The target is the HopJ type III effector protein from Sphingobacterium, possibly a single domain of it: MKESELRTLLQAEVFQFSDVLDLVEREYTYIPTAFKNGAIENGKDENQGSARVLFLGYLHGLSKEDTLRLFGEYYVSVLNSPSGTDHQNIRQFIRYGWSAVSFEGDVLLEK

The starting design is a nanobody (VHH): QVQLQESGGGLVQPGGSLRLSCAASGTVISGSAMGWYRQAPGKERELVASILGGSTTKYAESVEGRFTISRDNVKNTLYLQMNSLKPEDTAMYYCRDFDSGSWGQGTQVTVSS

The two are predicted to dock like this:
């Protein structure tokens, strides 16, 4: 059911980042976890919205593009501002994809 | 174009073992995010095991302790070692390259007494 709910969300034309975080809160136990993404090393108290989205995509084997879509309006913002410096975890993931991502532990555990 | 070719499936008795192989071309699997999925009749395709560039592995709860994902960078090949096989492991098994989104054609694993 969790994978099919995620697929349903990704088939929608528009959803918000908060919709993704709400799904995560309903279906998983979140553990603050350090992670690396591209050139960024994120501590367990840093960028944990990105930790949750990236780990959710990882758990479900989502492509780079489908995982990026889980950032909702923030992904759209990055696409509309290609020269910007905000949302560095999104920008790093666009550039380097899954091969430059690692987690120090399980960010999400199934309830 | 990334192309993935699975092999190593077959018919095996409960408790048996198989090793699946996924030969990759058009990409270098060293450091790549790769995974194995399976689809049983009437079910959704599910992640079985995955490996990230930092050697981080993840397993579905139903296979943890029985299955091992690995890769051979020299042969550019991803493996799934499946031990203590059960009838519920019967499925078509697929290899996936996460970044390209490419799927292999699948290899059938059938566990039956």
């Amino acid at each position: 059911m969790k994978e099919s709910e995620l697929r349903t969300l990704l088939q929608a034309e528009v959803f918000q980042f908060s919709d993704v975080l709400d799904l995560v809160e309903r279906e998983y136990t979140y553990i603050p976890t350090a992670f690396k993404n591209g050139a960024i090393e994120n501590g367990k108290d840093e960028n944990q919205g990105s930790a949750r989205v990236l780990f959710l995509g990882y758990l479900h084997g989502l492509s780079k593009e489908d995982t990026l879509r889980l950032f909702g309006e923030y992904y759209v913002s990055v696409l509309n501002s290609p020269s910007g410096t905000d949302h560095q975890n999104i920008r790093q993931f666009i550039r380097y994809g899954w091969s430059a991502v690692s987690f120090e532990g399980d960010v999400l555990l199934e309830k | 174009q990334v192309q993935l070719q699975e092999s190593g499936g077959g018919l095996v008795q409960p408790g048996g073992s198989l090793r699946l192989s996924c030969a990759a071309s058009g990409t270098v699997i060293s450091g790549s995010a790769m995974g194995w999925y399976r689809q049983a009749p009437g079910k959704e395709r599910e992640l079985v095991a995955s490996i990230l560039g930092g050697s981080t592995t993840k397993y579905a709860e139903s296979v943890e302790g029985r299955f091992t994902i690995s890769r051979d960078n020299v042969k550019n090949t991803l493996y799934l070692q499946m031990n203590s096989l059960k009838p519920e492991d019967t499925a078509m098994y697929y290899c996936r390259d996460f970044d390209s989104g490419s799927w292999g054609q699948g290899t059938q694993v059938t566990v039956s007494s």

All structures and effects on binding here are computed, not measured. Numbering is sequential along each chain and follows no antibody scheme.

The binder's CDR2 meets target Tyr58 through Ser50, Leu52 and Lys58, with Leu52 also reaching target Phe103. Ala33 in CDR1 rests on target Trp98. In CDR3, Phe98 lies against target Tyr58 and Trp98, while Asp99 hydrogen-bonds to the target loop at Trp98 and Ser99. Binder Tyr37 and Arg96 hydrogen-bond to the backbone of target Gly61, and framework Glu44 sits near the like-charged target Glu3.

## Round 1: Leu52, Lys58 and Phe98

Changing binder Leu52 to Tyr, Lys58 to Arg and Phe98 to Ile makes the predicted interaction far weaker than the starting one. All three original residues touch target Tyr58, so the changes may disrupt the fit around that ring. The variant cannot be placed reliably, and no single change can be blamed.

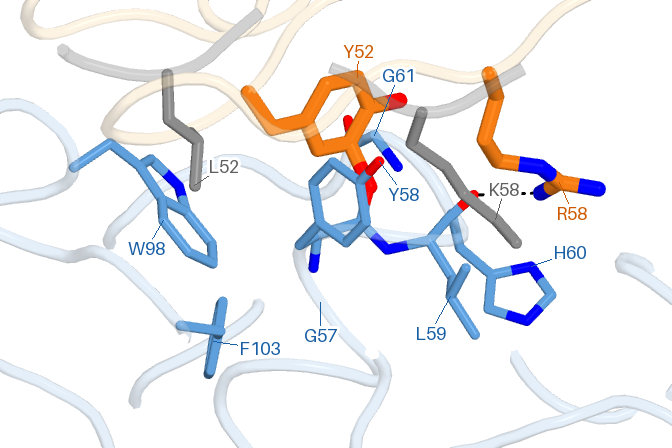
Leu52 to Tyr and Lys58 to Arg near target Tyr58 and Phe103, with old side chains gray, new ones orange and target residues blue. The close-ups each come from a single predicted structure, whose polar contacts are dashed; the text goes by what most predictions agree on, which may be fewer bonds.

## Round 2: Gly31, Thr56 and Phe98

For predicted binding, changing Gly31 to Ile, Thr56 to Arg and Phe98 to Tyr is about neutral. Arg56 in CDR2 gains hydrogen bonds to the backbone of target Phe103 and Glu104, and binder Ser32 gains one to target Ser99. Tyr98 keeps the aromatic contacts, while Ile31 finds no lasting partner. The added contacts bring no clear benefit, so the starting design stays.

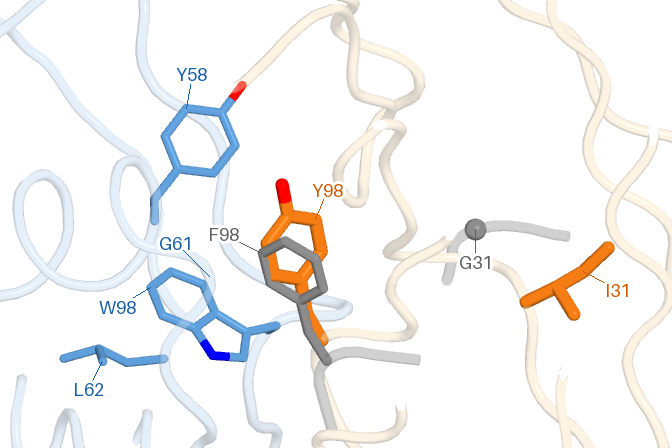
Phe98 to Tyr and Gly31 to Ile, with target Tyr58, Gly61 and Trp98.

## Round 3: Gly53

With Gly53 to Leu applied, binding is expected to be reduced. This CDR2 glycine only grazes target Ser99, and the variant's placement is uncertain. Leucine may be too bulky here, or the loop may need glycine's flexibility.

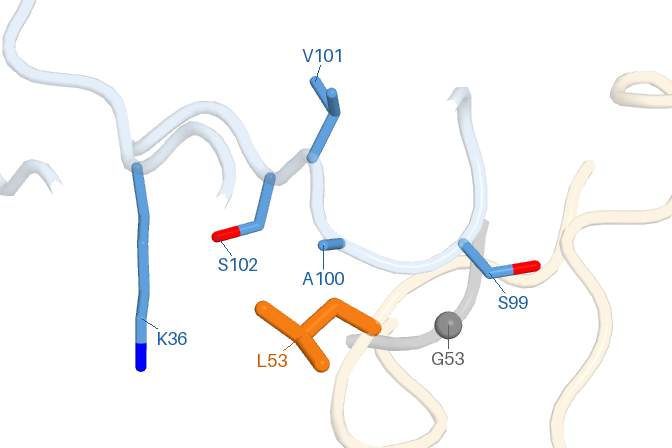
Gly53 to Leu beside target Ser99, Val101 and Ser102.

## Round 4: Lys58

If you change Lys58 to Val, predicted binding drops sharply. Lysine's long chain lies against target Tyr58, which the short, branched valine may fail to reach. No dependable arrangement emerges to confirm this.

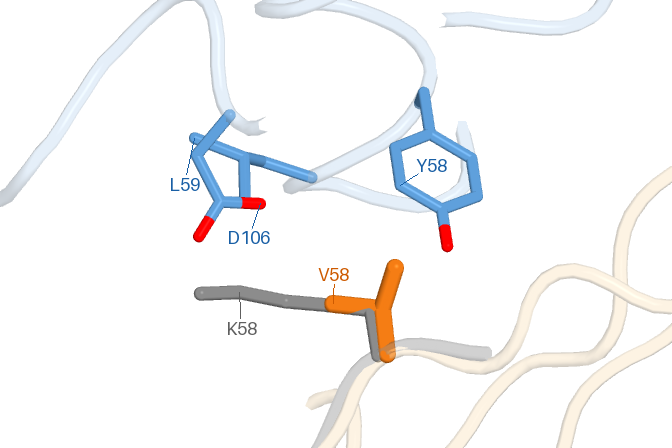
Lys58 to Val, laid onto the earlier design's pose, near target Tyr58 and Leu59.

## Round 5: Gly54

With Gly54 to Asp, the modelled complex seems much more tightly bound. This CDR2 glycine has no steady partner, whereas aspartate rests against target Ser102. Elsewhere, binder Phe98 gains a backbone-to-backbone hydrogen bond with target Lys64, and binder Ser50 loses its hydrogen bond to target Tyr58. The gain may reflect both the new contact and a small reseating of the binder. This becomes the best design so far.

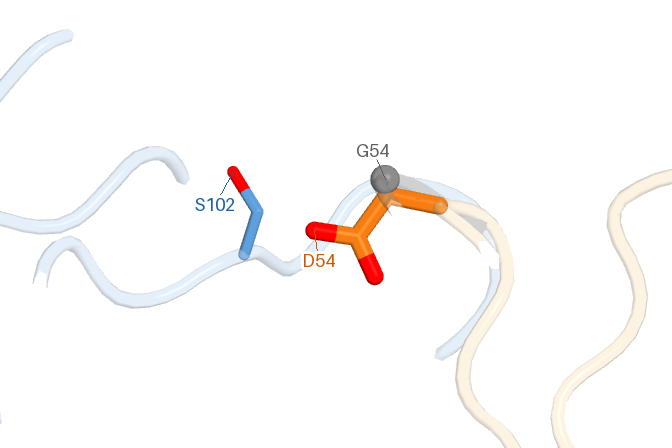
Gly54 to Asp beside target Ser102.

## Round 6: Gly101

The Gly101 to Ala variant loses predicted binding strength against the best design so far. Either residue at this CDR3 position only brushes target Ser63, but binder Gly31 and Asp99 each lose a hydrogen bond to target Ser99. The cost therefore looks indirect and may depend on the surrounding residues.

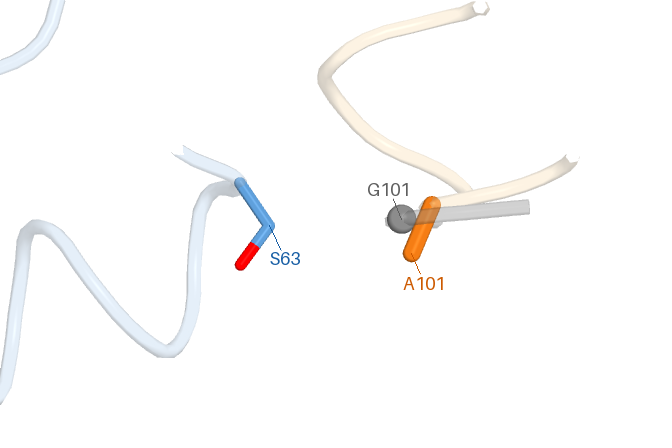
Gly101 to Ala beside target Ser63.

## Round 7: Leu52

As far as predicted binding goes, Leu52 to Pro is strongly detrimental. Leucine bridges target Tyr58 and Phe103, and the variant has no well-defined binding position. Proline probably gives up that hydrophobic fit and may also distort CDR2.

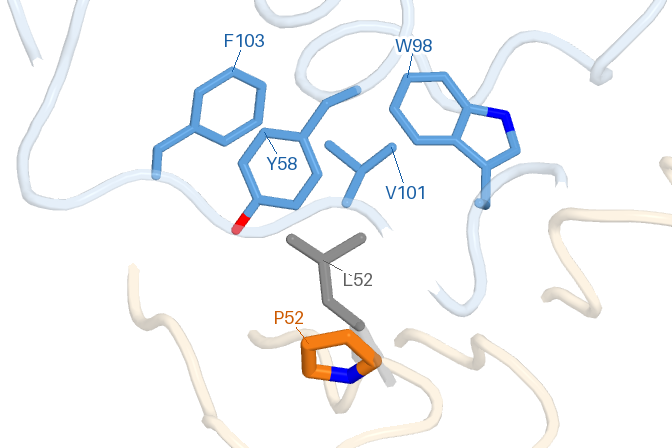
Leu52 to Pro among target Tyr58, Trp98 and Phe103.

## Round 8: Ser50, Gly53 and Asp99

With Ser50 to Ile, Gly53 to Asp and Asp99 to Ser applied, computed binding is greatly reduced. Ser50 and Gly53 touch the target only lightly, while Asp99 lies against target Gly97 and Trp98 and hydrogen-bonds to that loop. Losing its carboxylate is a plausible cause, though the changes come together and the new contacts are uncertain.

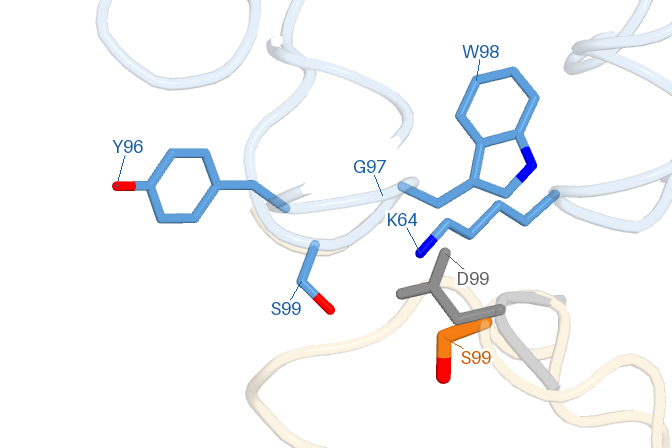
Asp99 to Ser, laid onto the earlier design's pose, near target Gly97, Trp98 and Ser99.

## Round 9: Gly31, Thr57 and Asp99

If you change Gly31 to Ile, Thr57 to Ser and Asp99 to Phe, predicted binding falls steeply. Beforehand, Asp99 and the Gly31 backbone both hydrogen-bond to target Ser99, and Thr57 skims target Tyr58. A phenyl ring cannot replace aspartate's hydrogen bonds, which may help explain why the variant finds no clear seat.

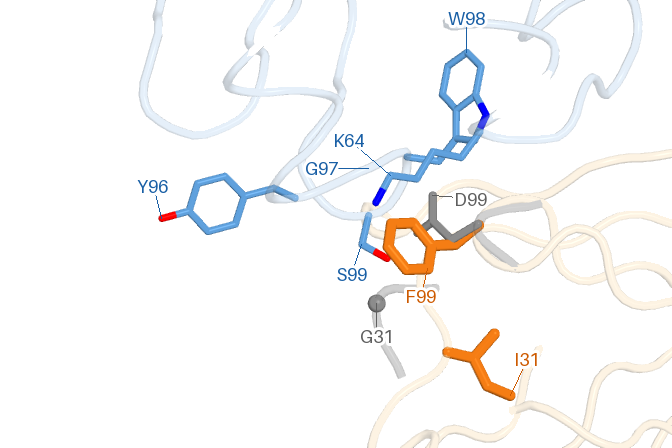
Asp99 to Phe and Gly31 to Ile, laid onto the earlier design's pose, near target Trp98 and Ser99.

## Round 10: Ser32, Ala33 and Asp99

With Ser32 to Thr, Ala33 to Ile and Asp99 to Leu, the modelled complex seems far more loosely bound. Its geometry is unresolved. Leucine is close to aspartate in shape but lacks its polar end, and isoleucine may crowd target Trp98 where alanine fits. Ser32 makes only glancing contact with target Ser99, but its change could also contribute.

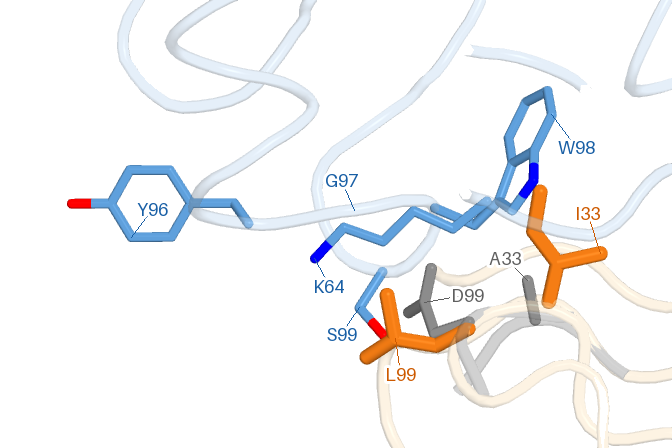
Asp99 to Leu and Ala33 to Ile, laid onto the earlier design's pose, near target Gly97 and Trp98.

## Round 11: Asp99

The Asp99 to Glu variant loses a great deal of predicted strength against the best design so far. It keeps the charge and adds just one methylene, yet cannot be placed with confidence. The hydrogen bonds to target Trp98 and Ser99 therefore seem to depend on aspartate's exact reach.

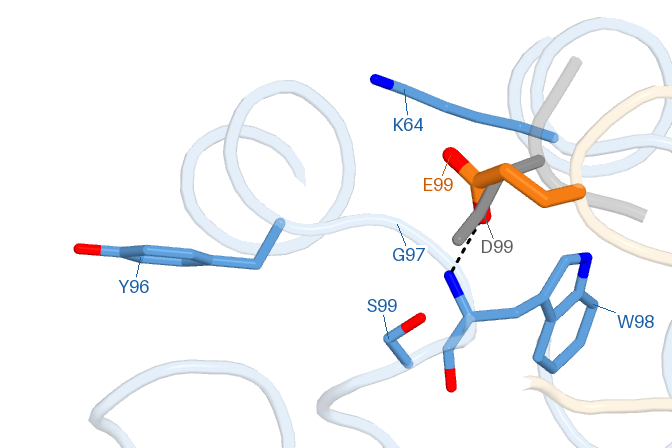
Asp99 to Glu beside target Gly97, Trp98 and Ser99.

## Round 12: Ser32, Ser50 and Asp99

For computed binding, changing Ser32 to Asp, Ser50 to Arg and Asp99 to Gly is highly detrimental. Glycine removes the side chain that holds the target loop, while charged residues replace serines lying near target Ser99 and Tyr58. Without a trustworthy structure, or the changes made singly, these effects cannot be separated.

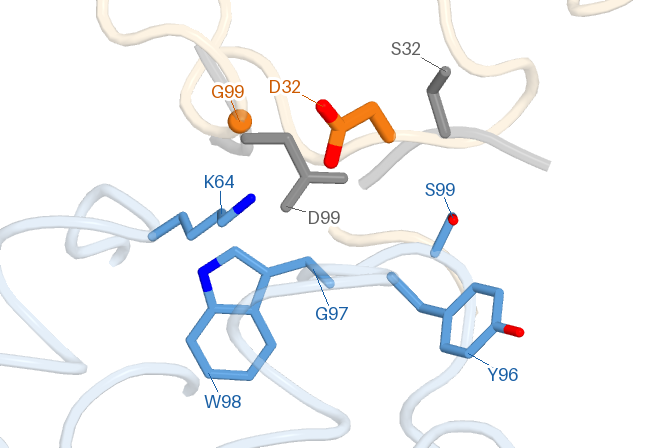
Asp99 to Gly and Ser32 to Asp near target Trp98 and Ser99.

## Round 13: Phe98

With Phe98 to Tyr applied alone, binding is expected to be much reduced. Tyrosine keeps the contacts with target Gly61, Trp98 and Lys64, and both it and binder Ser50 now lie against target Tyr58. However, binder Glu44 loses a salt bridge with target Arg7 and ends up near target Glu3. That repulsive pairing may explain the loss. The starting design already has it, which could be why tyrosine seems tolerated in round 2.

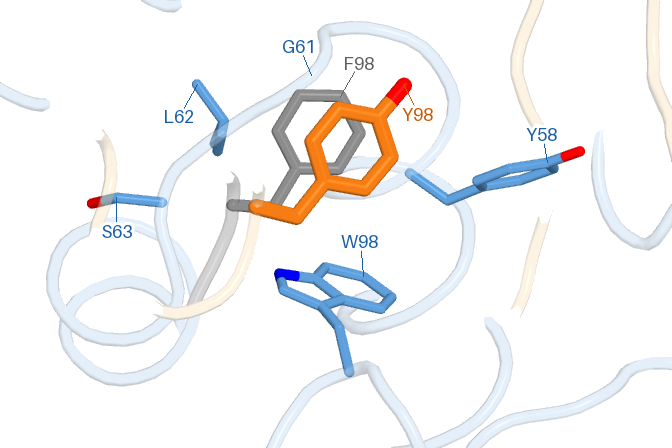
Phe98 to Tyr among target Tyr58, Gly61 and Trp98.

## Round 14: Phe98 again

If you change Phe98 to Asn, predicted binding goes down sharply. The backbone hydrogen bond with target Lys64 survives, but the packing against target Gly61 and Trp98 disappears. A small polar amide apparently cannot cover the surface that the ring does.

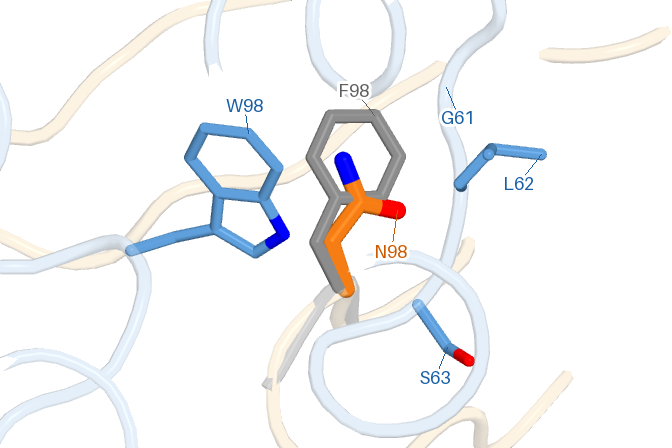
Phe98 to Asn near target Gly61 and Trp98.

## Round 15: Lys58, Phe98 and Gly101

With Lys58 to His, Phe98 to Trp and Gly101 to Ala, the modelled complex seems far more tightly bound. The new tryptophan keeps phenylalanine's contacts and also reaches target Tyr58. Histidine stays on that tyrosine but gives up target Leu59, alanine only brushes target Ser63, and binder Arg96 loses its hydrogen bond to target Gly61.

Tryptophan's broader ring may fill this aromatic patch better, though round 13 shows that reaching target Tyr58 is not enough. No single change can take the credit, and Ala101 alone is unfavorable in round 6. All three join Asp54 in the best design so far.

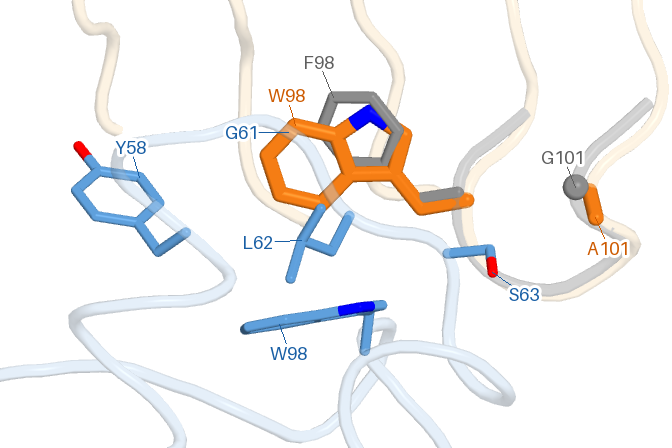
Phe98 to Trp and Gly101 to Ala, with target Tyr58, Ser63 and Trp98.

## Round 16: Ser32, Leu52 and Ala101

The variant with Ser32 to Pro, Leu52 to Phe and Ala101 to Tyr is predicted to bind far more weakly than the best design so far. Its placement is unreliable. Phenylalanine may crowd target Tyr58 and Phe103, proline may bend CDR1, and tyrosine adds bulk near target Ser63.

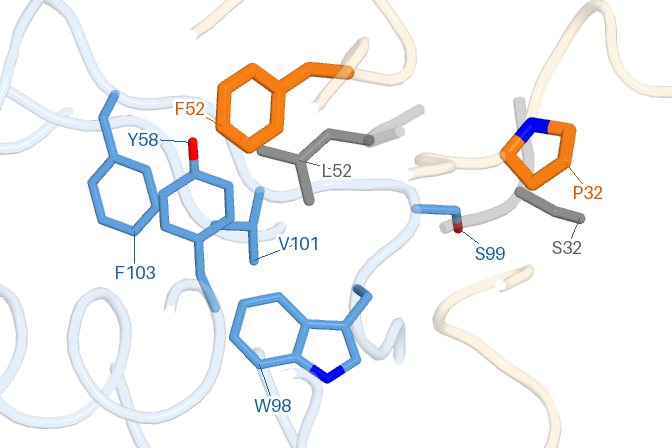
Leu52 to Phe and Ser32 to Pro near target Tyr58, Ser99 and Phe103.

## Round 17: Ser32, Leu52 and Asp54

As far as predicted binding goes, changing Ser32 to His, Leu52 to Thr and Asp54 to Glu is strongly detrimental. Threonine offers target Tyr58 and Phe103 less hydrophobic surface, and the other changes enlarge residues that only lightly touch target Ser99 and Ser102. With no settled structure, the cause remains open.

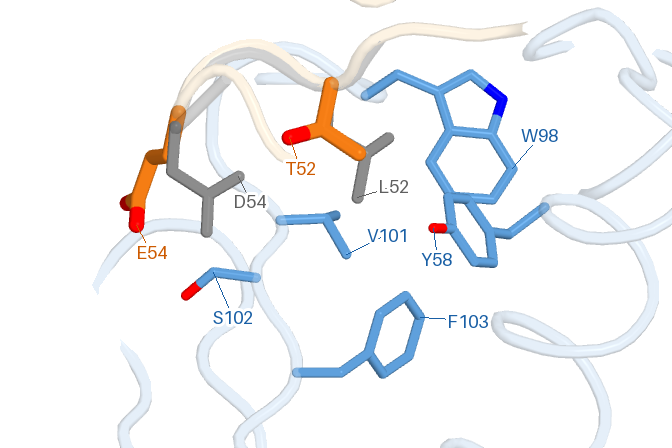
Leu52 to Thr and Asp54 to Glu, laid onto the earlier design's pose, near target Tyr58, Ser102 and Phe103.

## The final design

The best design overall, from round 15, carries Gly54 to Asp, Lys58 to His, Phe98 to Trp and Gly101 to Ala: QVQLQESGGGLVQPGGSLRLSCAASGTVISGSAMGWYRQAPGKERELVASILGDSTTHYAESVEGRFTISRDNVKNTLYLQMNSLKPEDTAMYYCRDWDSASWGQGTQVTVSS

Its interface is confidently modelled, and its predicted binding is far better than the starting design's.

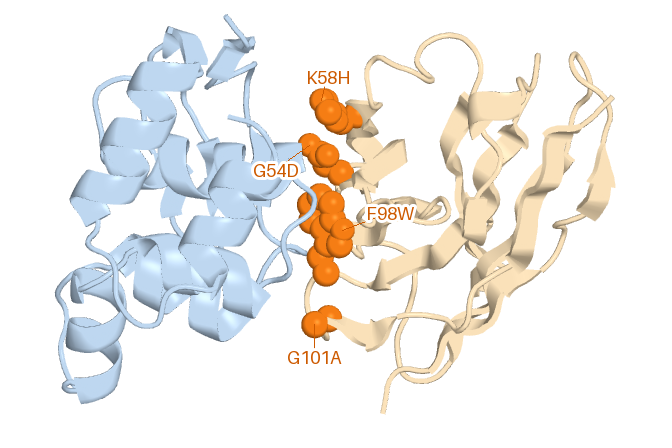
The whole final complex, with the target pale blue, the binder pale orange and the side chains that differ from the start as orange spheres.

## What this target wants

The predictions favor a binder that covers target Tyr58, Trp98 and Phe103 with well-fitted side chains: leucine at binder position 52, alanine at 33, and tryptophan at 98 together with histidine at 58. They favor aspartate at 99, hydrogen-bonded to target Trp98 and Ser99, and aspartate at 54, near target Ser102. The unchanged framework also contributes, with Tyr37 and Leu47 against target Gly61 and Glu44 paired with target Arg7.

The predictions disfavor replacing binder Asp99, even with glutamate. Every variant lacking Leu52 also fares much worse, although only proline is tested alone. Other choices they argue against are leucine at 53, valine at 58, asparagine at 98 and, once Asp54 is present, tyrosine at 98.